Interviewer: What is the target, and where does the binder sit?

Designer: The target is a type I restriction enzyme R protein N-terminal domain-containing protein from candidate-phyla bacteria. The site is mostly helical, mixing hydrophobic and charged side chains.

Interviewer: The target sequence is: MKQQKEPLDFPRQLIKGRIAEVVFEQMFREAGDFAILRFGYEYTLPELAQYQKSYRDNAKADKVMETVRHAPDFVLASKEKGIVFLVEVKYRSEVRAVEMLKLAKSAVNRWDPSWIFVASPETFYLSSCHEIINASGVIKELSVGWVAEDIQKRYLGLLHEFERCAKR

The starting design, a 79-residue minibinder with two helices, is: MKEKKKKLKEILEKNEKELEKLFKELIKIMFELDELEDDDDDDDSDDELEGLLKKIAEVDKKIDIVSTKNVKVYAKLNR

Co-folded model of the target and the binder:
Amino acid sequence: MKQQKEPLDFPRQLIKGRIAEVVFEQMFREAGDFAILRFGYEYTLPELAQYQKSYRDNAKADKVMETVRHAPDFVLASKEKGIVFLVEVKYRSEVRAVEMLKLAKSAVNRWDPSWIFVASPETFYLSSCHEIINASGVIKELSVGWVAEDIQKRYLGLLHEFERCAKR
Amino acid sequence: MKEKKKKLKEILEKNEKELEKLFKELIKIMFELDELEDDDDDDDSDDELEGLLKKIAEVDKKIDIVSTKNVKVYAKLNR
């Protein structure tokens, strides 16, 4: 009998992460005040992995590759709101302050300033990493002033279908 | 001019429905992963997992194509 508990979690995490990224991108485009640029290397993870060993003995190249590997997923810009920030997108079934604090501290070490967007079954969250750190891991709900409530509710409906098939 | 905006909005609607369809394909793959996890005695499970990973990549590629089309349509609508 084979013990295969862990290999199936990775494909699920890929799906969860990708759905969250698509939801983020489409939701903010539908809101209308935002321009979005893809910045992350999620399509290049296999390519990054194949080069990781080649660069490991070169400390400068390895450091650059580590920075690139952890690039935030998007640039979110709004002329009306006067913002341009890097956004890392996460999916979480449950949002926990200890975990958010760890994520925000890690993100600041590589890409400062940056913001974290979290898609969850309950609601969407968005805060800067510095706000999360200053609030000891508390991340704020996404403002209805940025994305109208009816838009947020529709995209949450899509996540509810997904959550039913994923691990609780 | 008015007709051009109407056609662009129809393209957005079509693409949003296509994205919903692609999301449902990903959900189906999640169900297939669940069924694969329940079959501990199948020696071919690694091949089935590889096949599911390829399906995920295929659906993701289609999502990227549709999303990129929407970027171009929104750029034209906001001109």

What kind of evidence do we have?

Designer: The structures and every gain or loss in binding are computed predictions, unconfirmed by measurement.

Interviewer: How does S67P+Y74D, in the binder's second helix, fare?

Designer: It underperforms the start in silico. Binder Tyr74 originally rests against target Arg29, while Ser67 only grazes the target. The variant has no reliable pose. Proline may disrupt the helix, and aspartate removes the ring, but either could be responsible. The start remains the current lead.

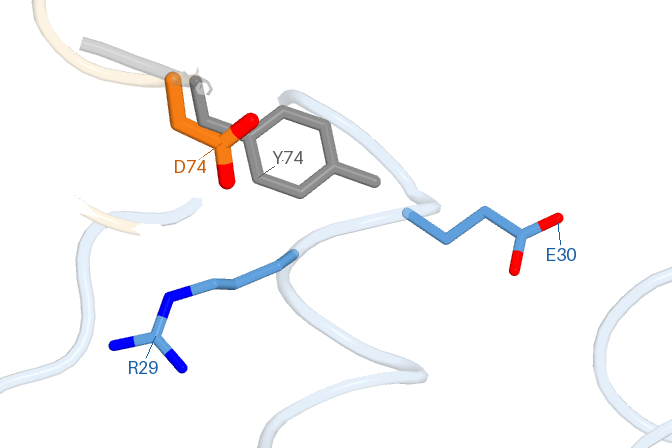
Y74D near target Arg29 and Glu30, with the variant laid onto the earlier pose, the old side chain gray, the new one orange and target residues blue. Each close-up shows one of several predicted models, with close polar atoms joined by dashes; the discussion ignores those that don't recur across predictions.

Interviewer: What about E16H+K28N, in the first helix?

Designer: That comes out ahead in the prediction and becomes the current lead. Binder Glu16 puts a negative charge near target Glu30. Histidine instead lies against target Arg154 and Tyr155, hydrogen bonding to the latter. Binder position 28 makes no lasting contact either way, so trading repulsion for packing is the likely reason, though neither replacement is tested alone.

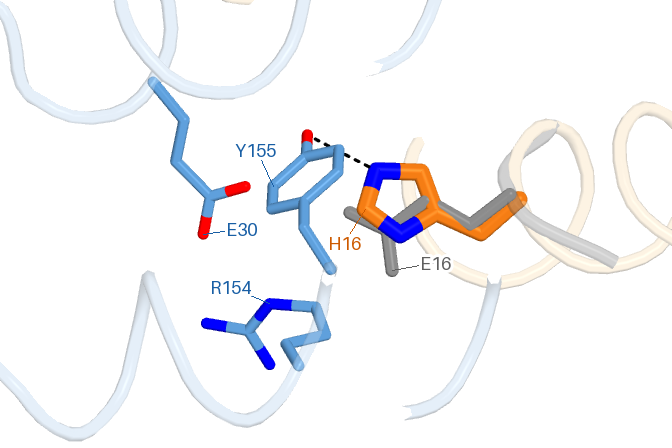
E16H with target Glu30, Arg154 and Tyr155, the old binder laid onto the new pose.

Interviewer: And F23V+L26V, further along that helix?

Designer: It falls far behind in the prediction. In the current lead, binder Phe23 nestles among target Ile19, Val22, Val23 and Leu158, and binder Leu26 covers target Ile15 and Ile19. The variant cannot be placed with confidence. Valines are shorter and less suited to a helix, so they probably leave this hydrophobic patch poorly filled.

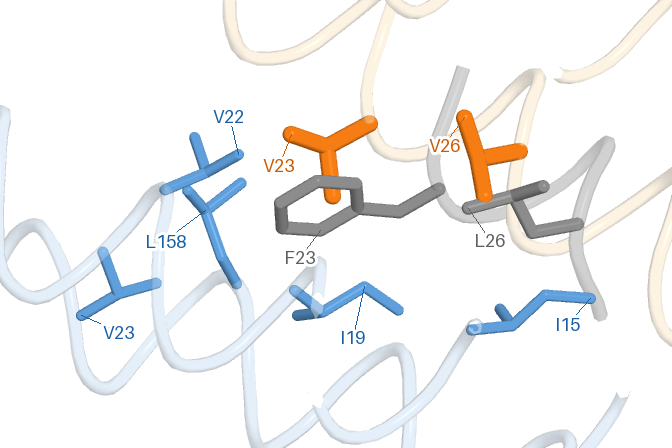
F23V+L26V with target Ile15, Ile19, Val22, Val23 and Leu158.

Interviewer: What does E37Y do at the end of the first helix?

Designer: It is expected to hurt. Binder Glu37 touches target Leu8 and forms a salt bridge with target Arg12, whereas tyrosine leans on target Pro11. Binder Ser67 gains a hydrogen bond to target Gln26, but binder His16, Leu19 and Leu53 lose packing. The ring seems a poor exchange for the charge pair.

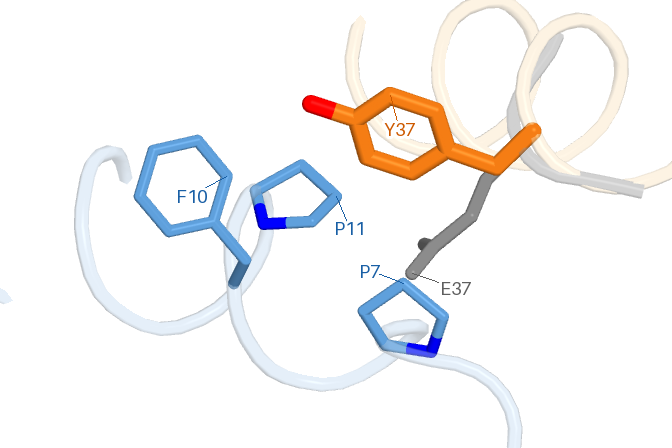
E37Y with target Pro7, Phe10 and Pro11, the old binder laid onto the new pose.

Interviewer: And D34Q, a turn earlier?

Designer: This variant underperforms in silico. Binder Asp34 also makes a salt bridge to target Arg12, which neutral glutamine only brushes, and binder Leu19 loses touch with target Val22. That suggests the negative charge matters here.

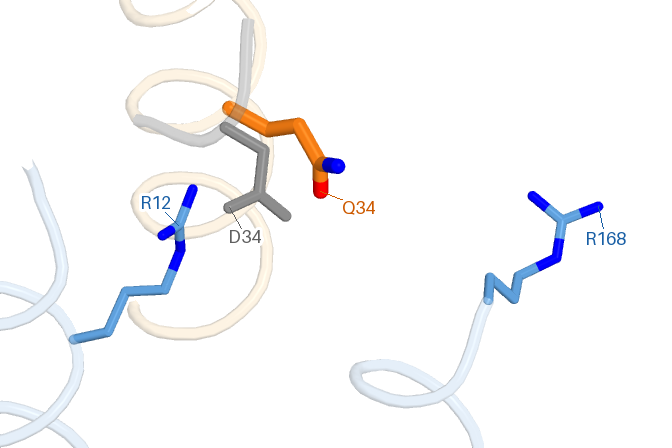
D34Q with target Arg12 and Arg168.

Interviewer: How about F23S+D64S, one replacement in each helix?

Designer: It is expected to hurt badly, and no dependable pose emerges. Binder Asp64 has only a glancing contact with target Arg18 in the current lead. I therefore suspect the loss of binder Phe23, whose hydrophobic packing a small polar serine could hardly supply, but the effects are not separated.

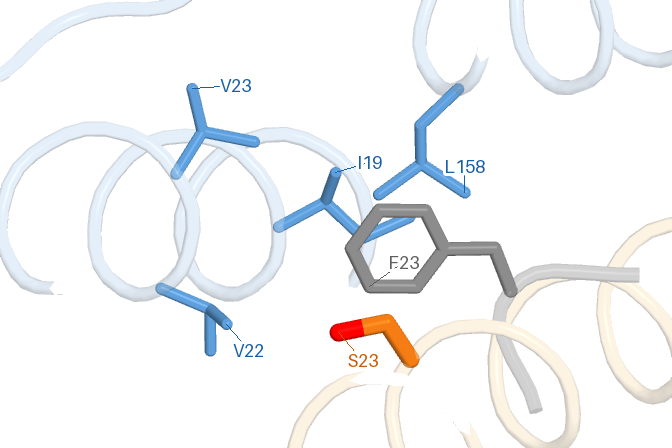
F23S with target Ile19, Val22, Val23 and Leu158.

Interviewer: What happens with I56V, in the second helix?

Designer: It comes out behind in the prediction. Both side chains reach target Ile15. Elsewhere, binder Leu19 shifts from target Val22 to Gln26, binder Ser67 gains a hydrogen bond and binder Tyr74 loses one. Being a carbon smaller, valine may fit less snugly, but the contacts give no clear explanation.

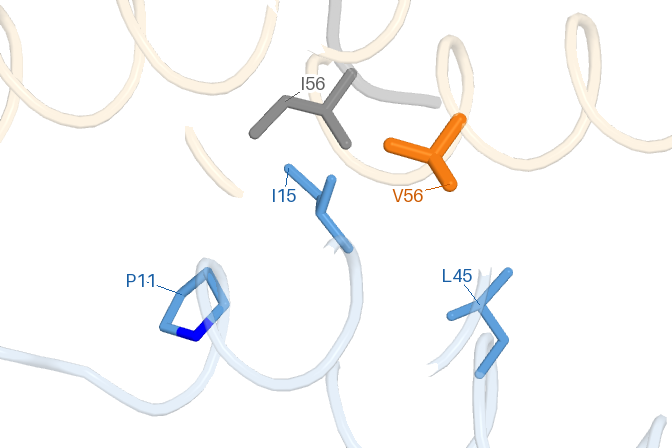
I56V with target Pro11, Ile15 and Leu45.

Interviewer: And F23Q+I27V, in the first helix?

Designer: It underperforms by a wide margin in silico. Binder Gln23 meets target Val22 and Phe162 but lacks the ring's contacts with target Ile19, Val23 and Leu158. Binder Val27 keeps target Cys165 and gives up Phe162, and binder Tyr74 loses its hydrogen bond to target Tyr155. Every variant lacking binder Phe23 does far worse, which points to that ring, although each carries another replacement.

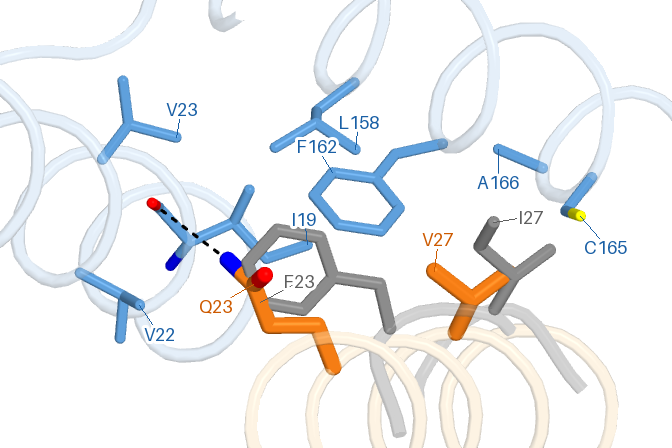
F23Q+I27V with target Ile19, Val22, Val23, Leu158, Phe162 and Cys165.

Interviewer: What about L26F, in the same stretch?

Designer: It outperforms the current lead in silico and takes its place. Phenylalanine keeps leucine's contacts with target Ile15 and Ile19 and adds target Arg18. Binder Ile29 and Leu33 also settle against target Ile15 and Arg12, respectively. The larger, flat side chain probably covers the hydrophobic surface more fully.

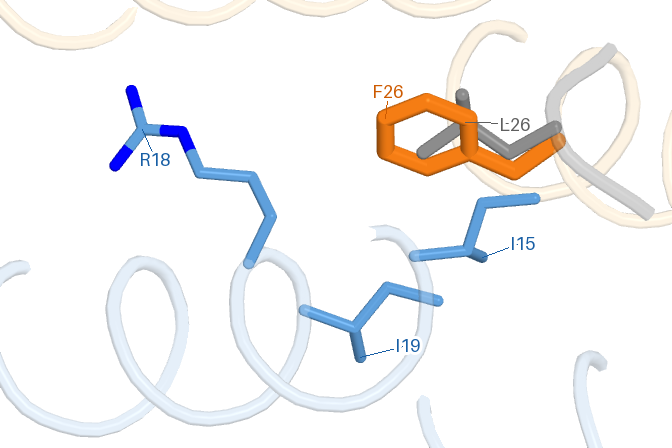
L26F with target Ile15, Arg18 and Ile19.

Interviewer: How does L53A, in the second helix, do?

Designer: The prediction puts it behind. Binder Leu53 sits against target Pro11, while alanine makes no consistent contact, presumably because it is too short. Binder Tyr74 also loses hydrogen bonds to target Glu30 and Tyr155.

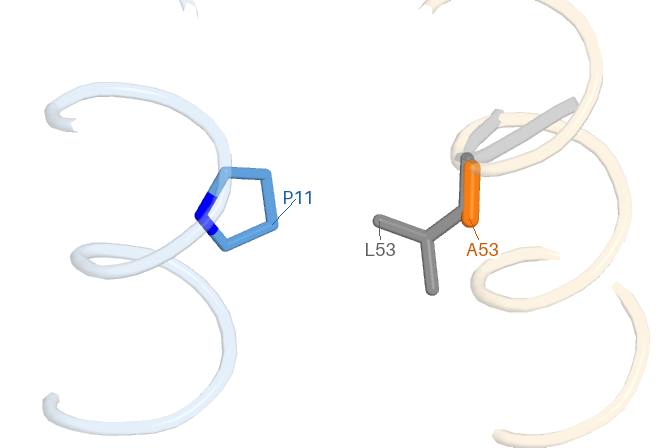
L53A with target Pro11.

Interviewer: And D40K, in the loop between the helices?

Designer: It comes out about level in the prediction, so it is not kept. Binder Asp40 just skims target Gln4, and lysine finds no stable partner. Charge seems to matter little at this peripheral position.

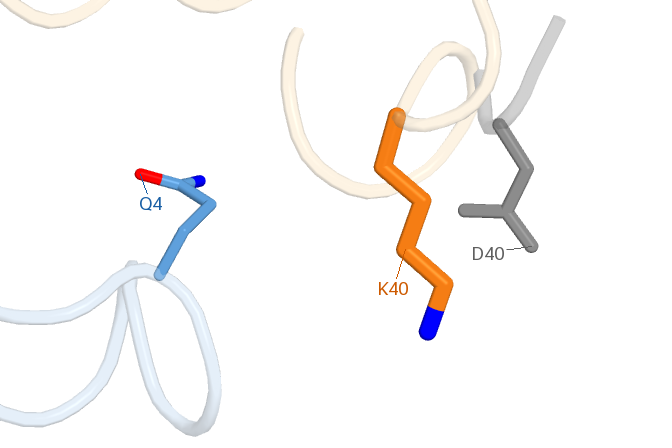
D40K with target Gln4.

Interviewer: What does E20T do in the first helix?

Designer: It is expected to hurt. Threonine keeps the contact with target Leu158 and removes a negative charge near target Glu161, which sounds favorable. However, binder Glu13 loses its salt bridge to target Arg154. That loss, or threonine's weaker preference for helices, may outweigh the relief.

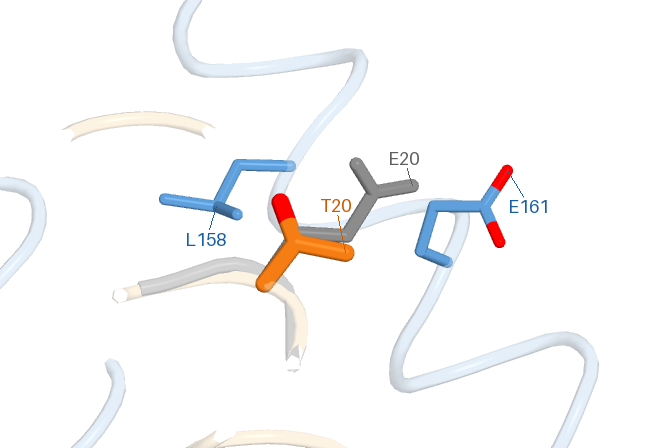
E20T with target Leu158 and Glu161.

Interviewer: And I27G+F31Y, also in the first helix?

Designer: It comes out far ahead in the prediction and becomes the current lead. Binder Ile27 presses against target Phe162 and Cys165, whereas glycine only grazes them and target Ala166. Either ring at binder position 31 lies against target Arg168. Meanwhile, binder Phe26 now reaches target Phe162, and binder Lys24 reaches target Cys165.

Interviewer: Why might removing a side chain help?

Designer: Less bulk may let the helix settle closer so that its neighbors engage. There are costs: binder Leu19 and Leu33 lose some packing, and binder Lys24 nears the like charge of target Arg164. Neither replacement is isolated, so the tyrosine may contribute too. The earlier I27V came with F23Q and cannot settle whether smaller is better.

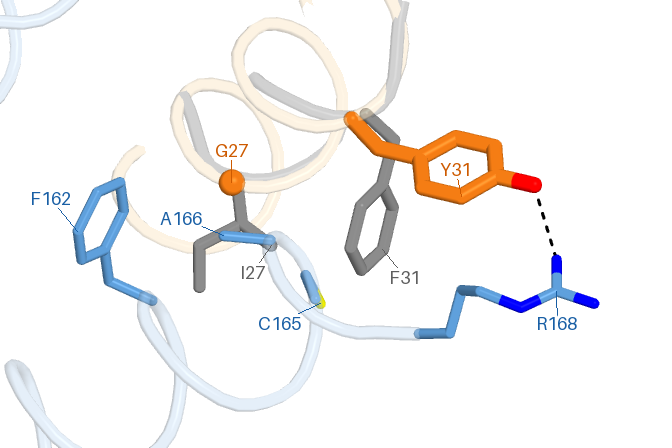
I27G+F31Y with target Phe162, Cys165, Ala166 and Arg168, the old binder laid onto the new pose.

Interviewer: What about R79Q, at the binder's C terminus?

Designer: Predicted binding is essentially unchanged, and the current lead stays. Neither side chain has a persistent contact with the target.

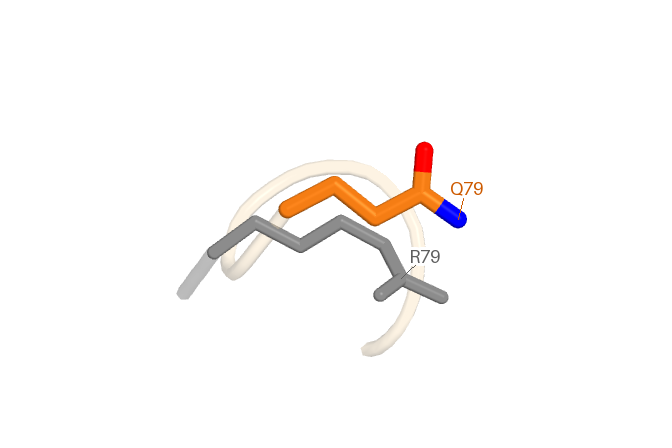
R79Q, with no target residue close enough to be drawn.

Interviewer: How does K24Q+Y74R, spanning both helices, fare?

Designer: It roughly ties in silico and is not carried forward. At binder position 24, a salt bridge to target Glu161 becomes a hydrogen bond, and the like charge near target Arg164 disappears. At binder position 74, a hydrogen bond to target Glu30 becomes a salt bridge, with packing against target Arg29 and Glu30 preserved. The changes may offset each other, or each may matter little.

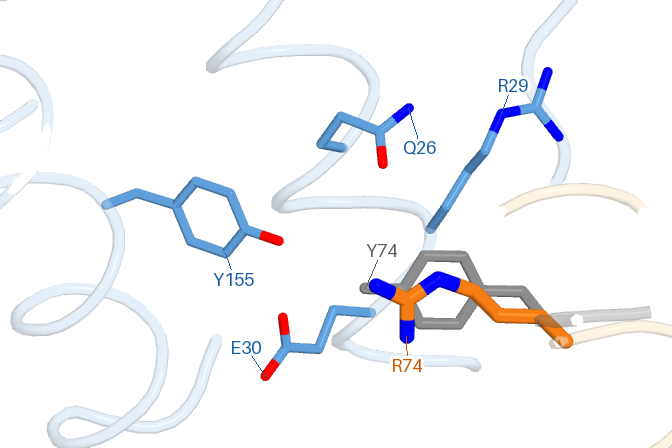
Y74R with target Gln26, Arg29, Glu30 and Tyr155.

Interviewer: And I29M+Y74F, again one in each helix?

Designer: It is expected to make little difference, so the current lead stands. Methionine loosens binder position 29's contact with target Ile15. Binder Phe74 lacks the hydroxyl that bonds to target Glu30 but lies along target Gln26, Arg29 and Glu30. Binder Leu19, Leu33 and Ser67 gain contacts, while binder Glu13 and His16 lose polar links to target Arg154, plausibly an even trade.

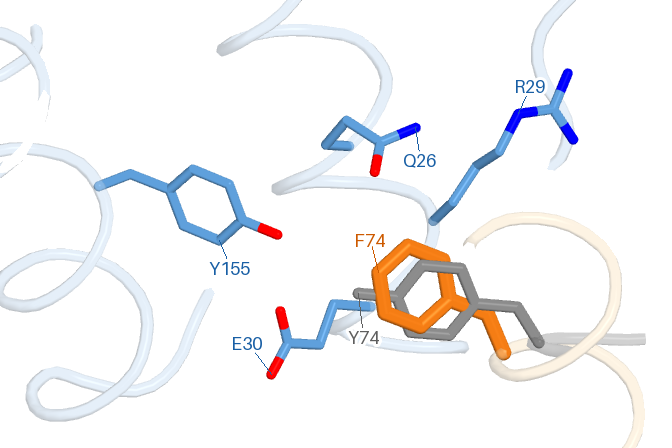
Y74F with target Gln26, Arg29, Glu30 and Tyr155.

Interviewer: Which design is best overall?

Designer: The one carrying E16H+L26F+I27G+K28N+F31Y, which comes out far ahead of the start in the prediction and has a confidently modelled interface. Its sequence is: MKEKKKKLKEILEKNHKELEKLFKEFGNIMYELDELEDDDDDDDSDDELEGLLKKIAEVDKKIDIVSTKNVKVYAKLNR

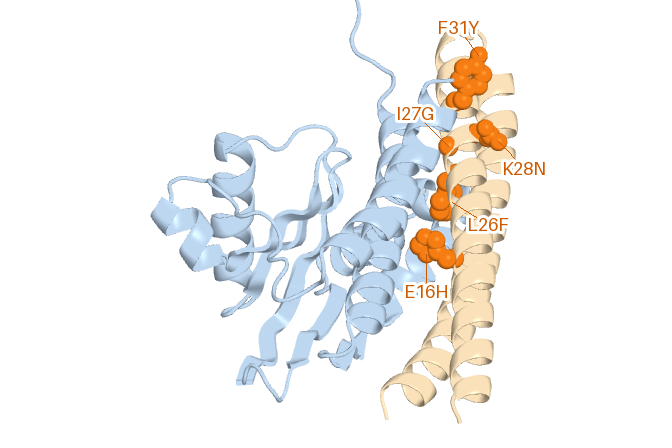
The whole final complex, with the target pale blue, the binder pale orange and side chains that differ from the start as orange spheres.

Interviewer: So what does this target want from a binder?

Designer: The predictions favor a hydrophobic center, with aromatic rings at binder positions 23 and 26 covering the patch around target Ile19, and binder Met30 alongside. They also favor binder Gly27 together with Tyr31, and binder His16, introduced with Asn28, against target Arg154 and Tyr155. Acidic side chains at binder positions 34 and 37 suit target Arg12. On the second helix, binder Leu53 and Ile56 should keep their size against target Pro11 and Ile15.

The predictions argue against small or polar side chains in that aromatic center, threonine in place of binder Glu20, and the pairing of binder Pro67 with Asp74. Binder position 74 appears to accept other large side chains, at least in the combinations tried, while the replacements at binder positions 40 and 79 leave predicted binding much the same.